Design review of a minibinder against an EscG/YscG/SsaH family co-chaperone

The binder covered a largely helical surface on its target, an EscG/YscG/SsaH family type III secretion system needle protein co-chaperone from Burkholderiaceae. Much of that surface was hydrophobic, with glutamines and charged side chains set among its leucines, isoleucines and alanines. All structures and changes in binding described here were computed predictions, not experimental observations.

Target sequence: MTQIDRASRCLLIQAAFAAVNHRLKPQIEAMIVILPSLIDDERDRELCRAVLLYGLERNIEALSHIGERQDPEARAVRVLITGGHAGDVAHVANP

Starting binder, 94 residues: SKPVELALKVLQILYSILGLDISPEEYESEIEYFASEDSKKLRELVIKAYKQAYELAEEKGDKKLAEMFSKEKAEEAAESQVDFIKRLFESLNS

Predicted complex (target, then binder):
Amino acid sequence: MTQIDRASRCLLIQAAFAAVNHRLKPQIEAMIVILPSLIDDERDRELCRAVLLYGLERNIEALSHIGERQDPEARAVRVLITGGHAGDVAHVANP
Amino acid sequence: SKPVELALKVLQILYSILGLDISPEEYESEIEYFASEDSKKLRELVIKAYKQAYELAEEKGDKKLAEMFSKEKAEEAAESQVDFIKRLFESLNS
């Protein structure tokens, strides 16, 4: 069975984030599909999935994959997704 | 610049999570290296990584997925990643 070596996994993750930065949606979708082959740990994989879903403009779904995590990594990704306004989403319905 | 700076921080954190044994300092050094005139090496490495993903997709029998890691897509990704790394390097030096 073909295995993706460690250096290639690193580069593929970098390429995925570059695709997010350039809004290359078909590439982002492909990266989501192979993500289980790139990252073994579920917590780390879900964090990366959130970044990729952000690139697809599926922000609510992206937030669901990081949930209520308060570790520095999850906080950074939450800021990326919400622009620092996570609480504003909860208050939008209050005109 | 602020979106690039945030992306850099996210990438650094994610690399530590992935257990790649790359310190933040090593990651910054890697960016400086690939942002230099040696960008040909980064292109070669990206193309190699895409070939491995292509072979994985072929092994799974997933032709649509394999197309997304074709040689053409690999070359496009290599150019995009070179551009991204150069912008990250510029952000680190601003």

In the starting model, binder helix 1 lay against target residues including C10, F17, L47 and L80. Helix 3 followed the target's N-terminal stretch through I4, S8, L11 and L12, helix 4 covered target A30 to I34, and helix 5 met target Q14, A15, A18 and N21. Each step mutated the current lead, meaning the best design up to that point, which at first was the starting binder. Mutations always refer to the binder.

Step 1. If tested, L45A/L65P was expected to come out far behind the current lead. Binder L45, in helix 3, had rested on target L11, and binder L65, in helix 4, on target A30, V33 and I34. The variant could not be placed reliably on the target. Alanine offers less hydrophobic surface and proline disrupts a helix, so either mutation could have been responsible. Neither was kept.

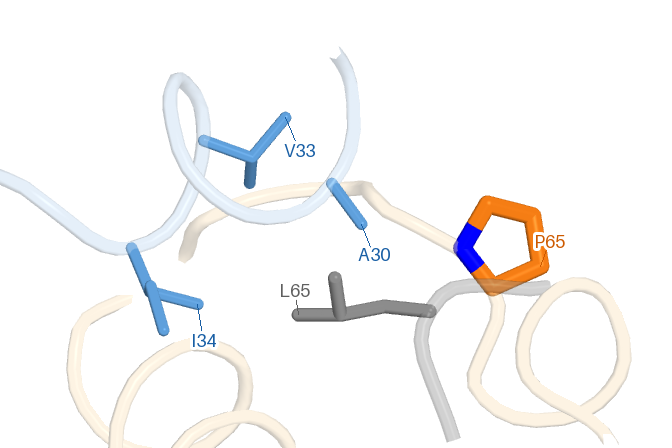
L65P beside target A30, V33 and I34, with the old side chain in gray, the new one in orange and target residues in blue. In every panel, a dashed line is a polar contact in that particular model; only those that persist from model to model count as bonds in the text.

Step 2. The model suggested that A49T severely hindered recognition of the target. Binder A49 had sat against target S8 and L12 from helix 3, and with threonine there no dependable complex emerged. The site probably left little room for a branched, partly polar side chain, which also suits a helix less well than alanine. The mutation was dropped.

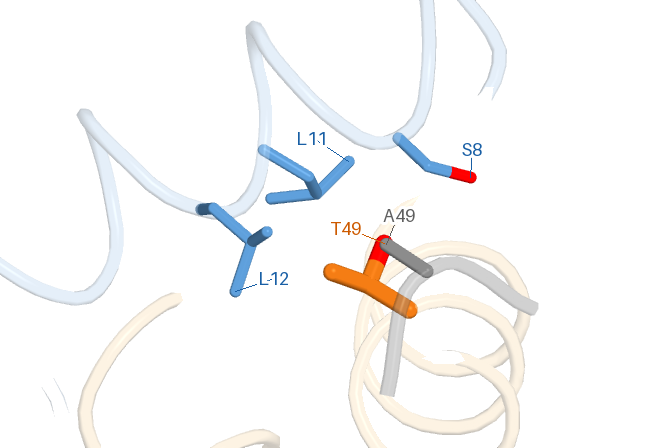
A49T with target S8, L11 and L12.

Step 3. Carrying L42D/E59D/F84L, the design was predicted to be a much weaker binder than the current lead. Binder L42 had grazed target L11, binder E59 had hydrogen-bonded to target T2, and binder F84, in helix 5, had covered target A18 and N21. The new contacts were uncertain. A charge beside a leucine, a shorter reach toward target T2 and a lost aromatic ring were all plausible costs, and the set was discarded.

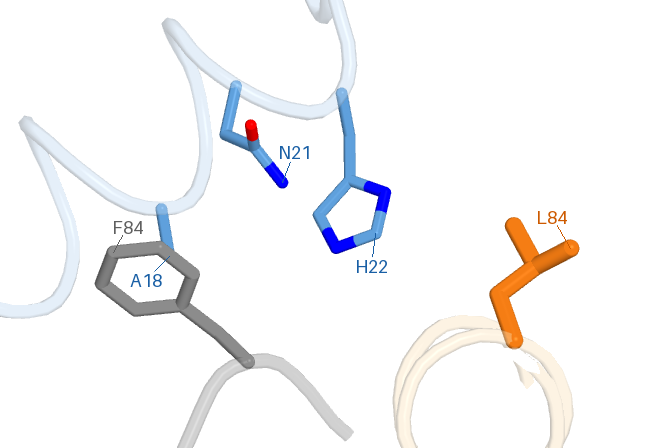
F84L near target A18, N21 and H22, with the variant overlaid on the earlier design's pose.

Step 4. For the L14W/F69M/S80T variant, the modelled interface bound far worse. Binder L14, in helix 1, had nestled against target F17 and L47, and binder F69, in helix 4, against target A30, M31 and I34. Binder S80 had only brushed target A18, H22 and L24. Tryptophan may have been too bulky, or methionine a poor substitute for a flat ring, but no trustworthy arrangement was available to show it. The current lead stood.

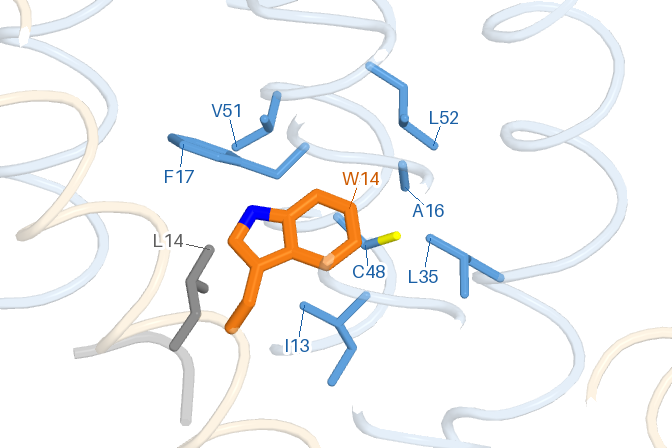
L14W among target I13, F17, C48, V51 and their neighbours.

Step 5. According to the model, A53F likely diminished binding by a wide margin. Binder A53 had contacted target L12, one helical turn along from binder A49, and the variant found no convincing placement. A phenyl ring probably could not fit where a methyl group had let helix 3 approach the target closely. Alanine was retained.

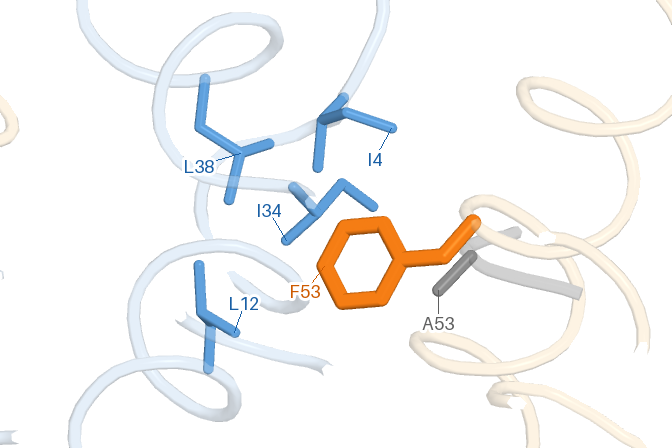
A53F with target I4, L12, I34 and L38.

Step 6. The predicted outcome for E55R/L56K/F69G, relative to the current lead, was a large loss. In helix 3, binder E55 had lightly touched target T2, and binder L56 had leaned on target I4. Lysine put a charge at that hydrophobic contact, while glycine removed the ring that had covered target A30, M31 and I34. Either could explain why the binding mode became uncertain, and all three mutations were set aside.

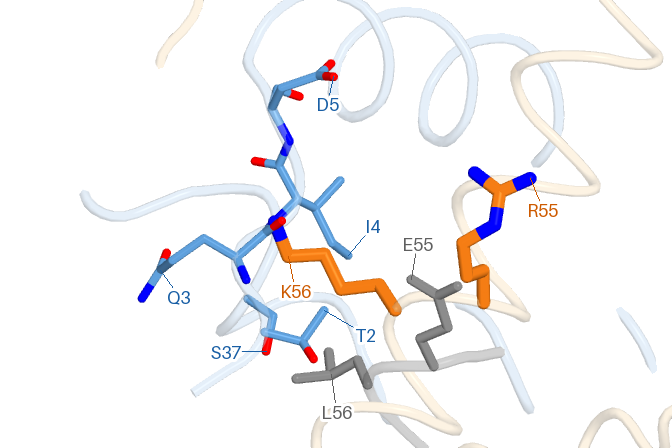
L56K and E55R near target T2, Q3, I4, D5 and S37, superimposed on the earlier design's pose.

Step 7. In a test, L14Y/Y15M/A49Y would be expected to fall far behind the current lead. Binder Y15 had hydrogen-bonded to target Q14 and the backbone of target C10, a role methionine could hardly fill. The new tyrosines brought a hydroxyl to the hydrophobic site by target F17 and a large ring to the small site by target S8 and L12. No reliable complex resulted, the effects could not be separated, and nothing was carried forward.

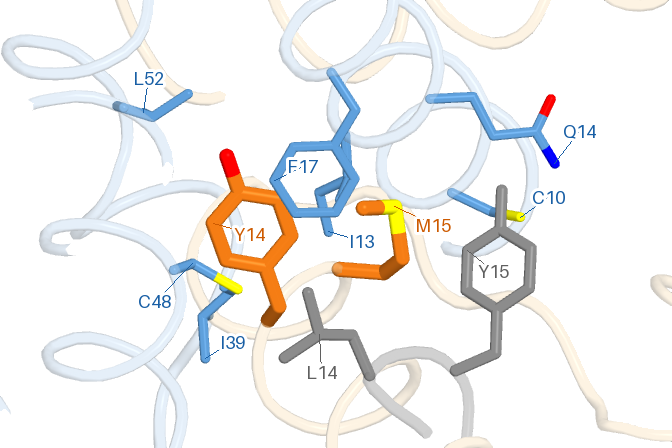
L14Y and Y15M near target C10, I13, Q14 and F17, overlaid on the earlier design's pose.

Step 8. Modelling indicated that I13A/L42M/L56K greatly impaired recognition of the target. Binder I13 had lain against target E73, binder L42 had been at the fringe of target L11, and binder L56 had met target I4. The variant's position on the target was unresolved, and it was not kept. L56K was shared with step 6, which made it a suspect, although neither step isolated it.

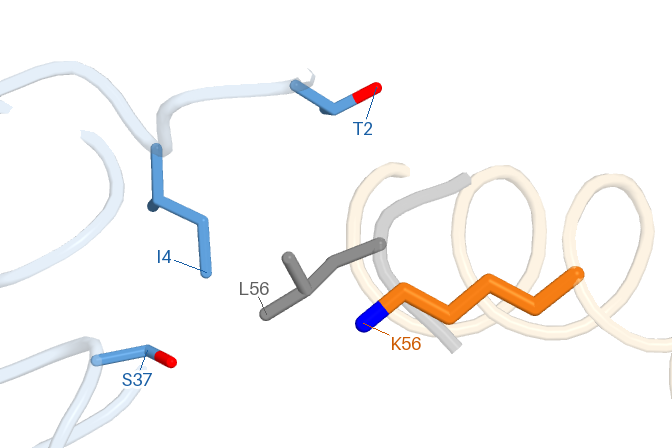
L56K near target T2, I4 and S37, with the variant placed in the earlier design's pose.

Step 9. With Y15F, the design was probably a far weaker binder than the current lead, by the model's estimate. The mutation kept the helix 1 ring that had rested on target C10 and Q14 and removed only its hydroxyl, yet no credible bound structure remained. This suggested that the hydrogen bonds to target Q14 and the C10 backbone helped hold the binder in register. Tyrosine stayed.

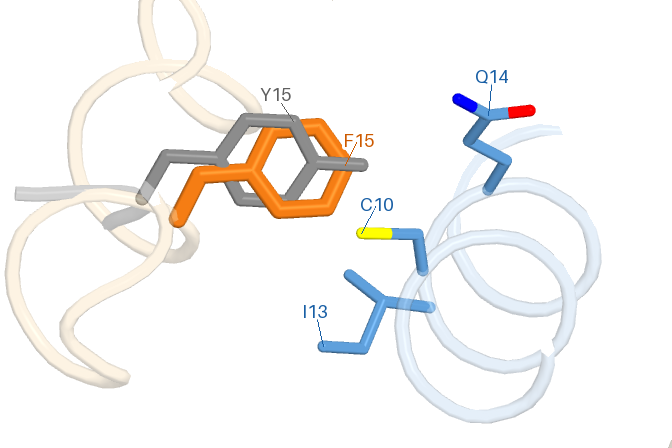
Y15F with target C10, I13 and Q14.

Step 10. The I17L/L65I interface was computed to bind much worse. Binder I17 had contacted target D44 and E73, and binder L65 the patch formed by target A30, V33 and I34. Both swaps preserved size and hydrophobicity, so the branching of one or both side chains may have mattered. Without a dependable model of the variant, the contacts did not explain so large a drop. Both were rejected.

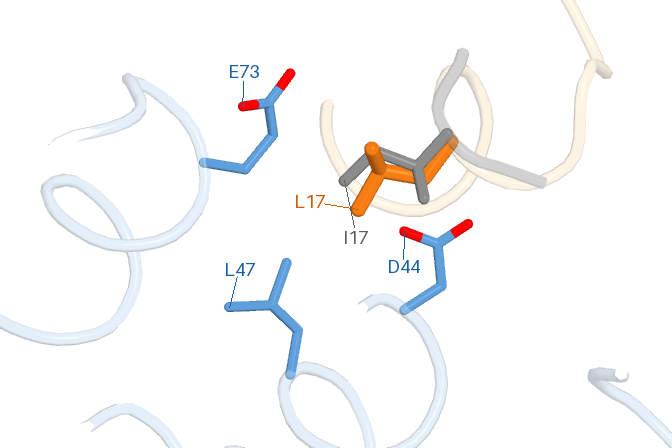
I17L with target D44, L47 and E73.

Step 11. From the prediction, E30D/E55D/K73F likely weakened binding sharply. Binder E30, in helix 2, had made no consistent contact, while binder E55 and K73 had only skimmed target T2 and Q27, respectively. Such marginal contacts did not account for the loss of a well-defined complex. Aspartate's poor fit in helices was one possible cause. The current lead was unchanged.

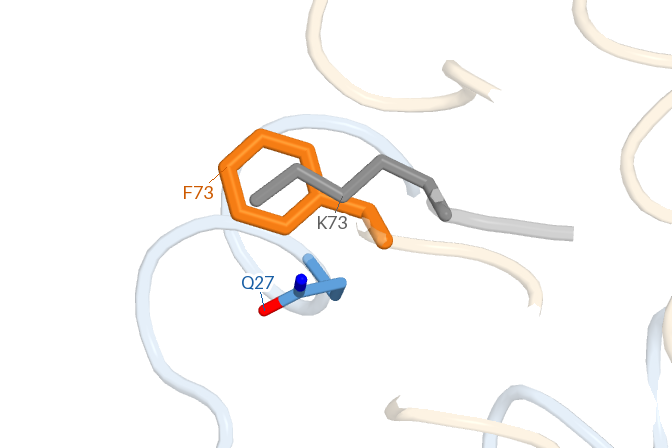
K73F beside target Q27.

Step 12. Against the current lead, the computed outcome for S80A was a gain. In helix 5, serine had made only glancing contact with target A18, H22 and L24, whereas alanine settled against target A18 and H22. Removing the hydroxyl probably suited this partly nonpolar spot, and alanine also favors a helix. The S80A variant became the current lead.

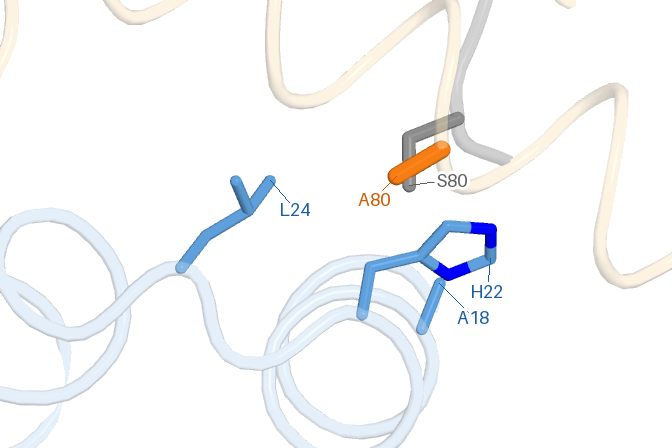
S80A with target A18, H22 and L24.

Step 13. If tested, L18A/G19D was expected to come out ahead of the current lead. At the end of helix 1, binder L18 had by then been contacting target C10 and I13, and alanine kept only C10. In the adjoining loop, binder D19 preserved glycine's backbone hydrogen bond to target R6. Elsewhere, binder A7 gained contact with target F17, and binder I17 with target L47. The smaller side chain may have let the helix settle, or aspartate may have complemented the nearby arginine. Both mutations were carried forward, with the credit undivided.

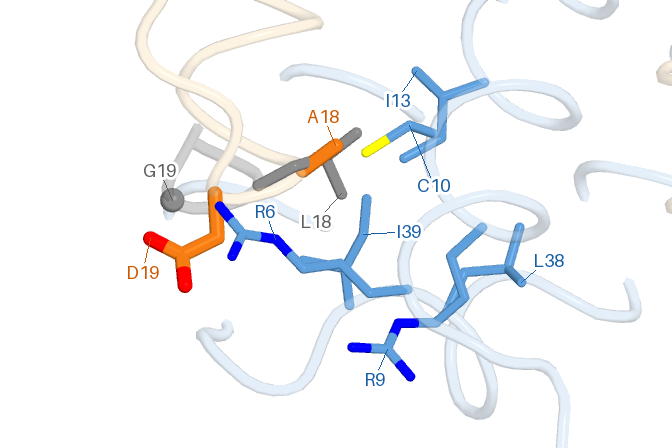
L18A and G19D with target R6, R9, C10, I13, L38 and I39.

Step 14. The model suggested that K2S/I17M/K60E enhanced recognition of the target. Binder M17 kept isoleucine's contacts with target I39 and D44 and exchanged target L47 for E73. Binder S2 brushed target A86, where lysine had had no steady partner, while K60E gave up a hydrogen bond to target S37. Nearby, binder Y15 gained packing with target I13 but lost it with Q14, and the backbone of binder A18 bonded to target R9. Binder L14 and K73 lost contact with target I13 and P26, respectively, and binder D19 drew near the like-charged target D40. Flexible methionine may have fitted better, but these mixed changes singled out no cause. All three mutations joined the current lead.

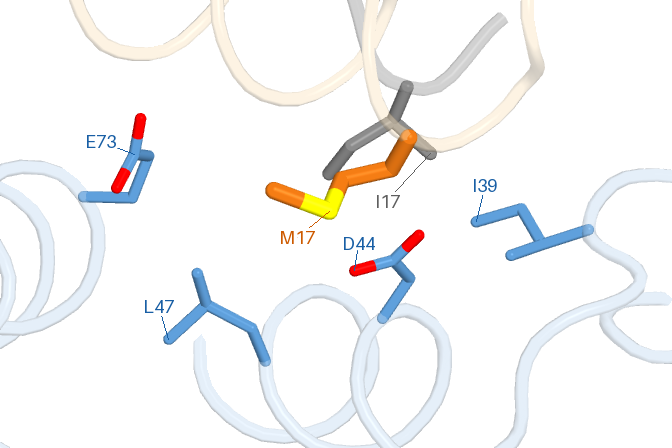
I17M with target I39, D44, L47 and E73.

Step 15. Carrying L45I/A53Q/Q81L, the design was predicted to bind far more weakly than the current lead. Binder Q81, in helix 5, had hydrogen-bonded to target Q14 and the backbones of target L11 and A15, which a leucine side chain cannot do. Binder L45 had rested on target L11, and binder A53 had lain just within reach of target I4, L12 and I34. Lost hydrogen bonds or crowding along helix 3 could each explain why the variant had no secure placement. It was discarded.

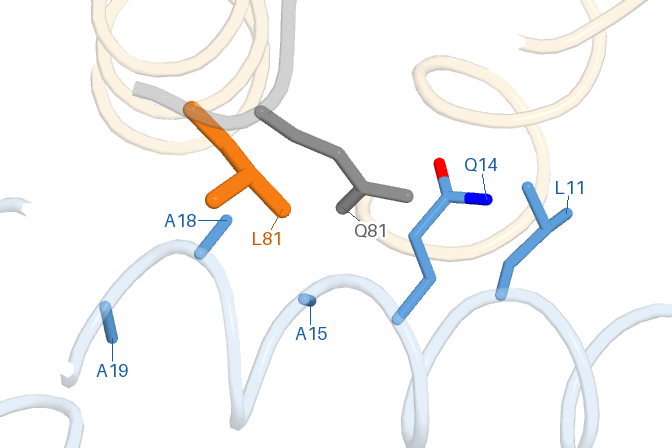
Q81L near target L11, Q14, A15, A18 and A19, superimposed on the earlier design's pose.

Step 16. For the E76I variant, the predicted interface bound far worse. Binder E76, in helix 5, had hydrogen-bonded to target Q27, whereas isoleucine merely grazed target L24, and the binder shifted on the target. Binder M68 gained contact with target P26, and the backbone of binder A80 bonded to target H22. However, binder L6, A7 and V10 lost their respective contacts with target V79, F17 and V51. The glutamate apparently helped maintain an orientation that kept helix 1 seated, and it was retained.

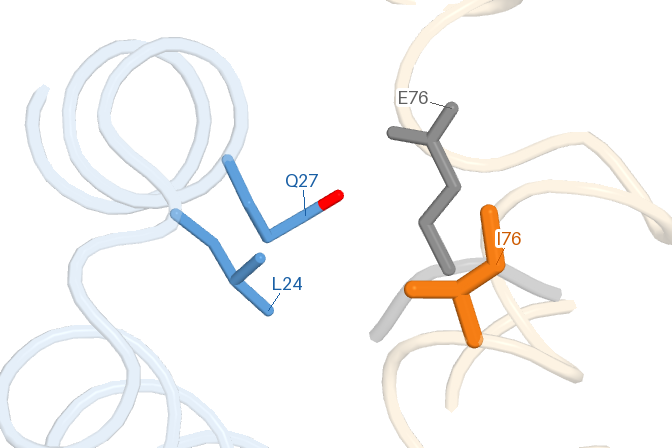
E76I with target L24 and Q27.

The best design overall came from step 14. It carried K2S/I17M/L18A/G19D/K60E/S80A, had a confidently modelled interface and was predicted to bind far better than the starting design.

Final binder: SSPVELALKVLQILYSMADLDISPEEYESEIEYFASEDSKKLRELVIKAYKQAYELAEEEGDKKLAEMFSKEKAEEAAEAQVDFIKRLFESLNS

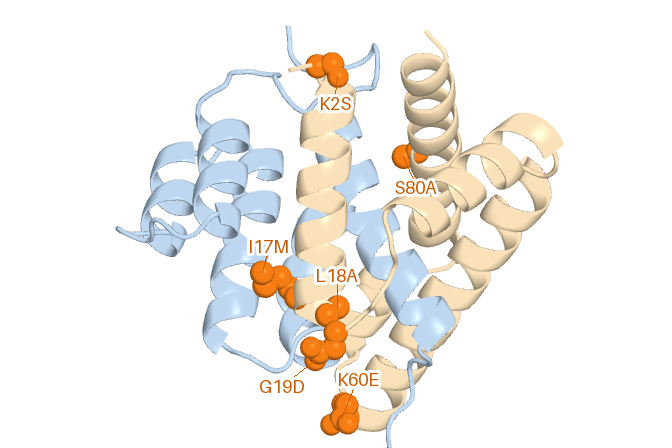
The whole final complex, with the target in pale blue, the binder in pale orange and side chains that differ from the start as orange spheres.

The predictions favored broad hydrophobic coverage held in register by specific hydrogen bonds. The clearest polar requirements, each isolated by a single mutation, were the hydroxyl of binder Y15, facing target Q14, and the glutamate at binder 76, facing target Q27. Binder Q81 appeared to play a similar role, although it was changed only alongside other residues. Binder L14, L45, L56, L65, F69 and F84 supplied nonpolar contacts, notably around target F17, L11 and A30 to I34. The evidence for keeping those leucines and aromatic rings likewise came from combined mutations.

Where the helices approached closely, the predictions favored alanine, at binder 49 and 53 opposite target L12 and at binder 80 beside target H22. The end of helix 1 and its loop accepted change, with methionine, alanine and aspartate at binder 17 to 19 all arriving in variants predicted to bind better. The changes to avoid were added bulk at binder 49 or 53 and removal of the polar groups at binder 15 or 76. With less certainty, the predictions also argued against charges at hydrophobic contacts and against proline or glycine in helix 4.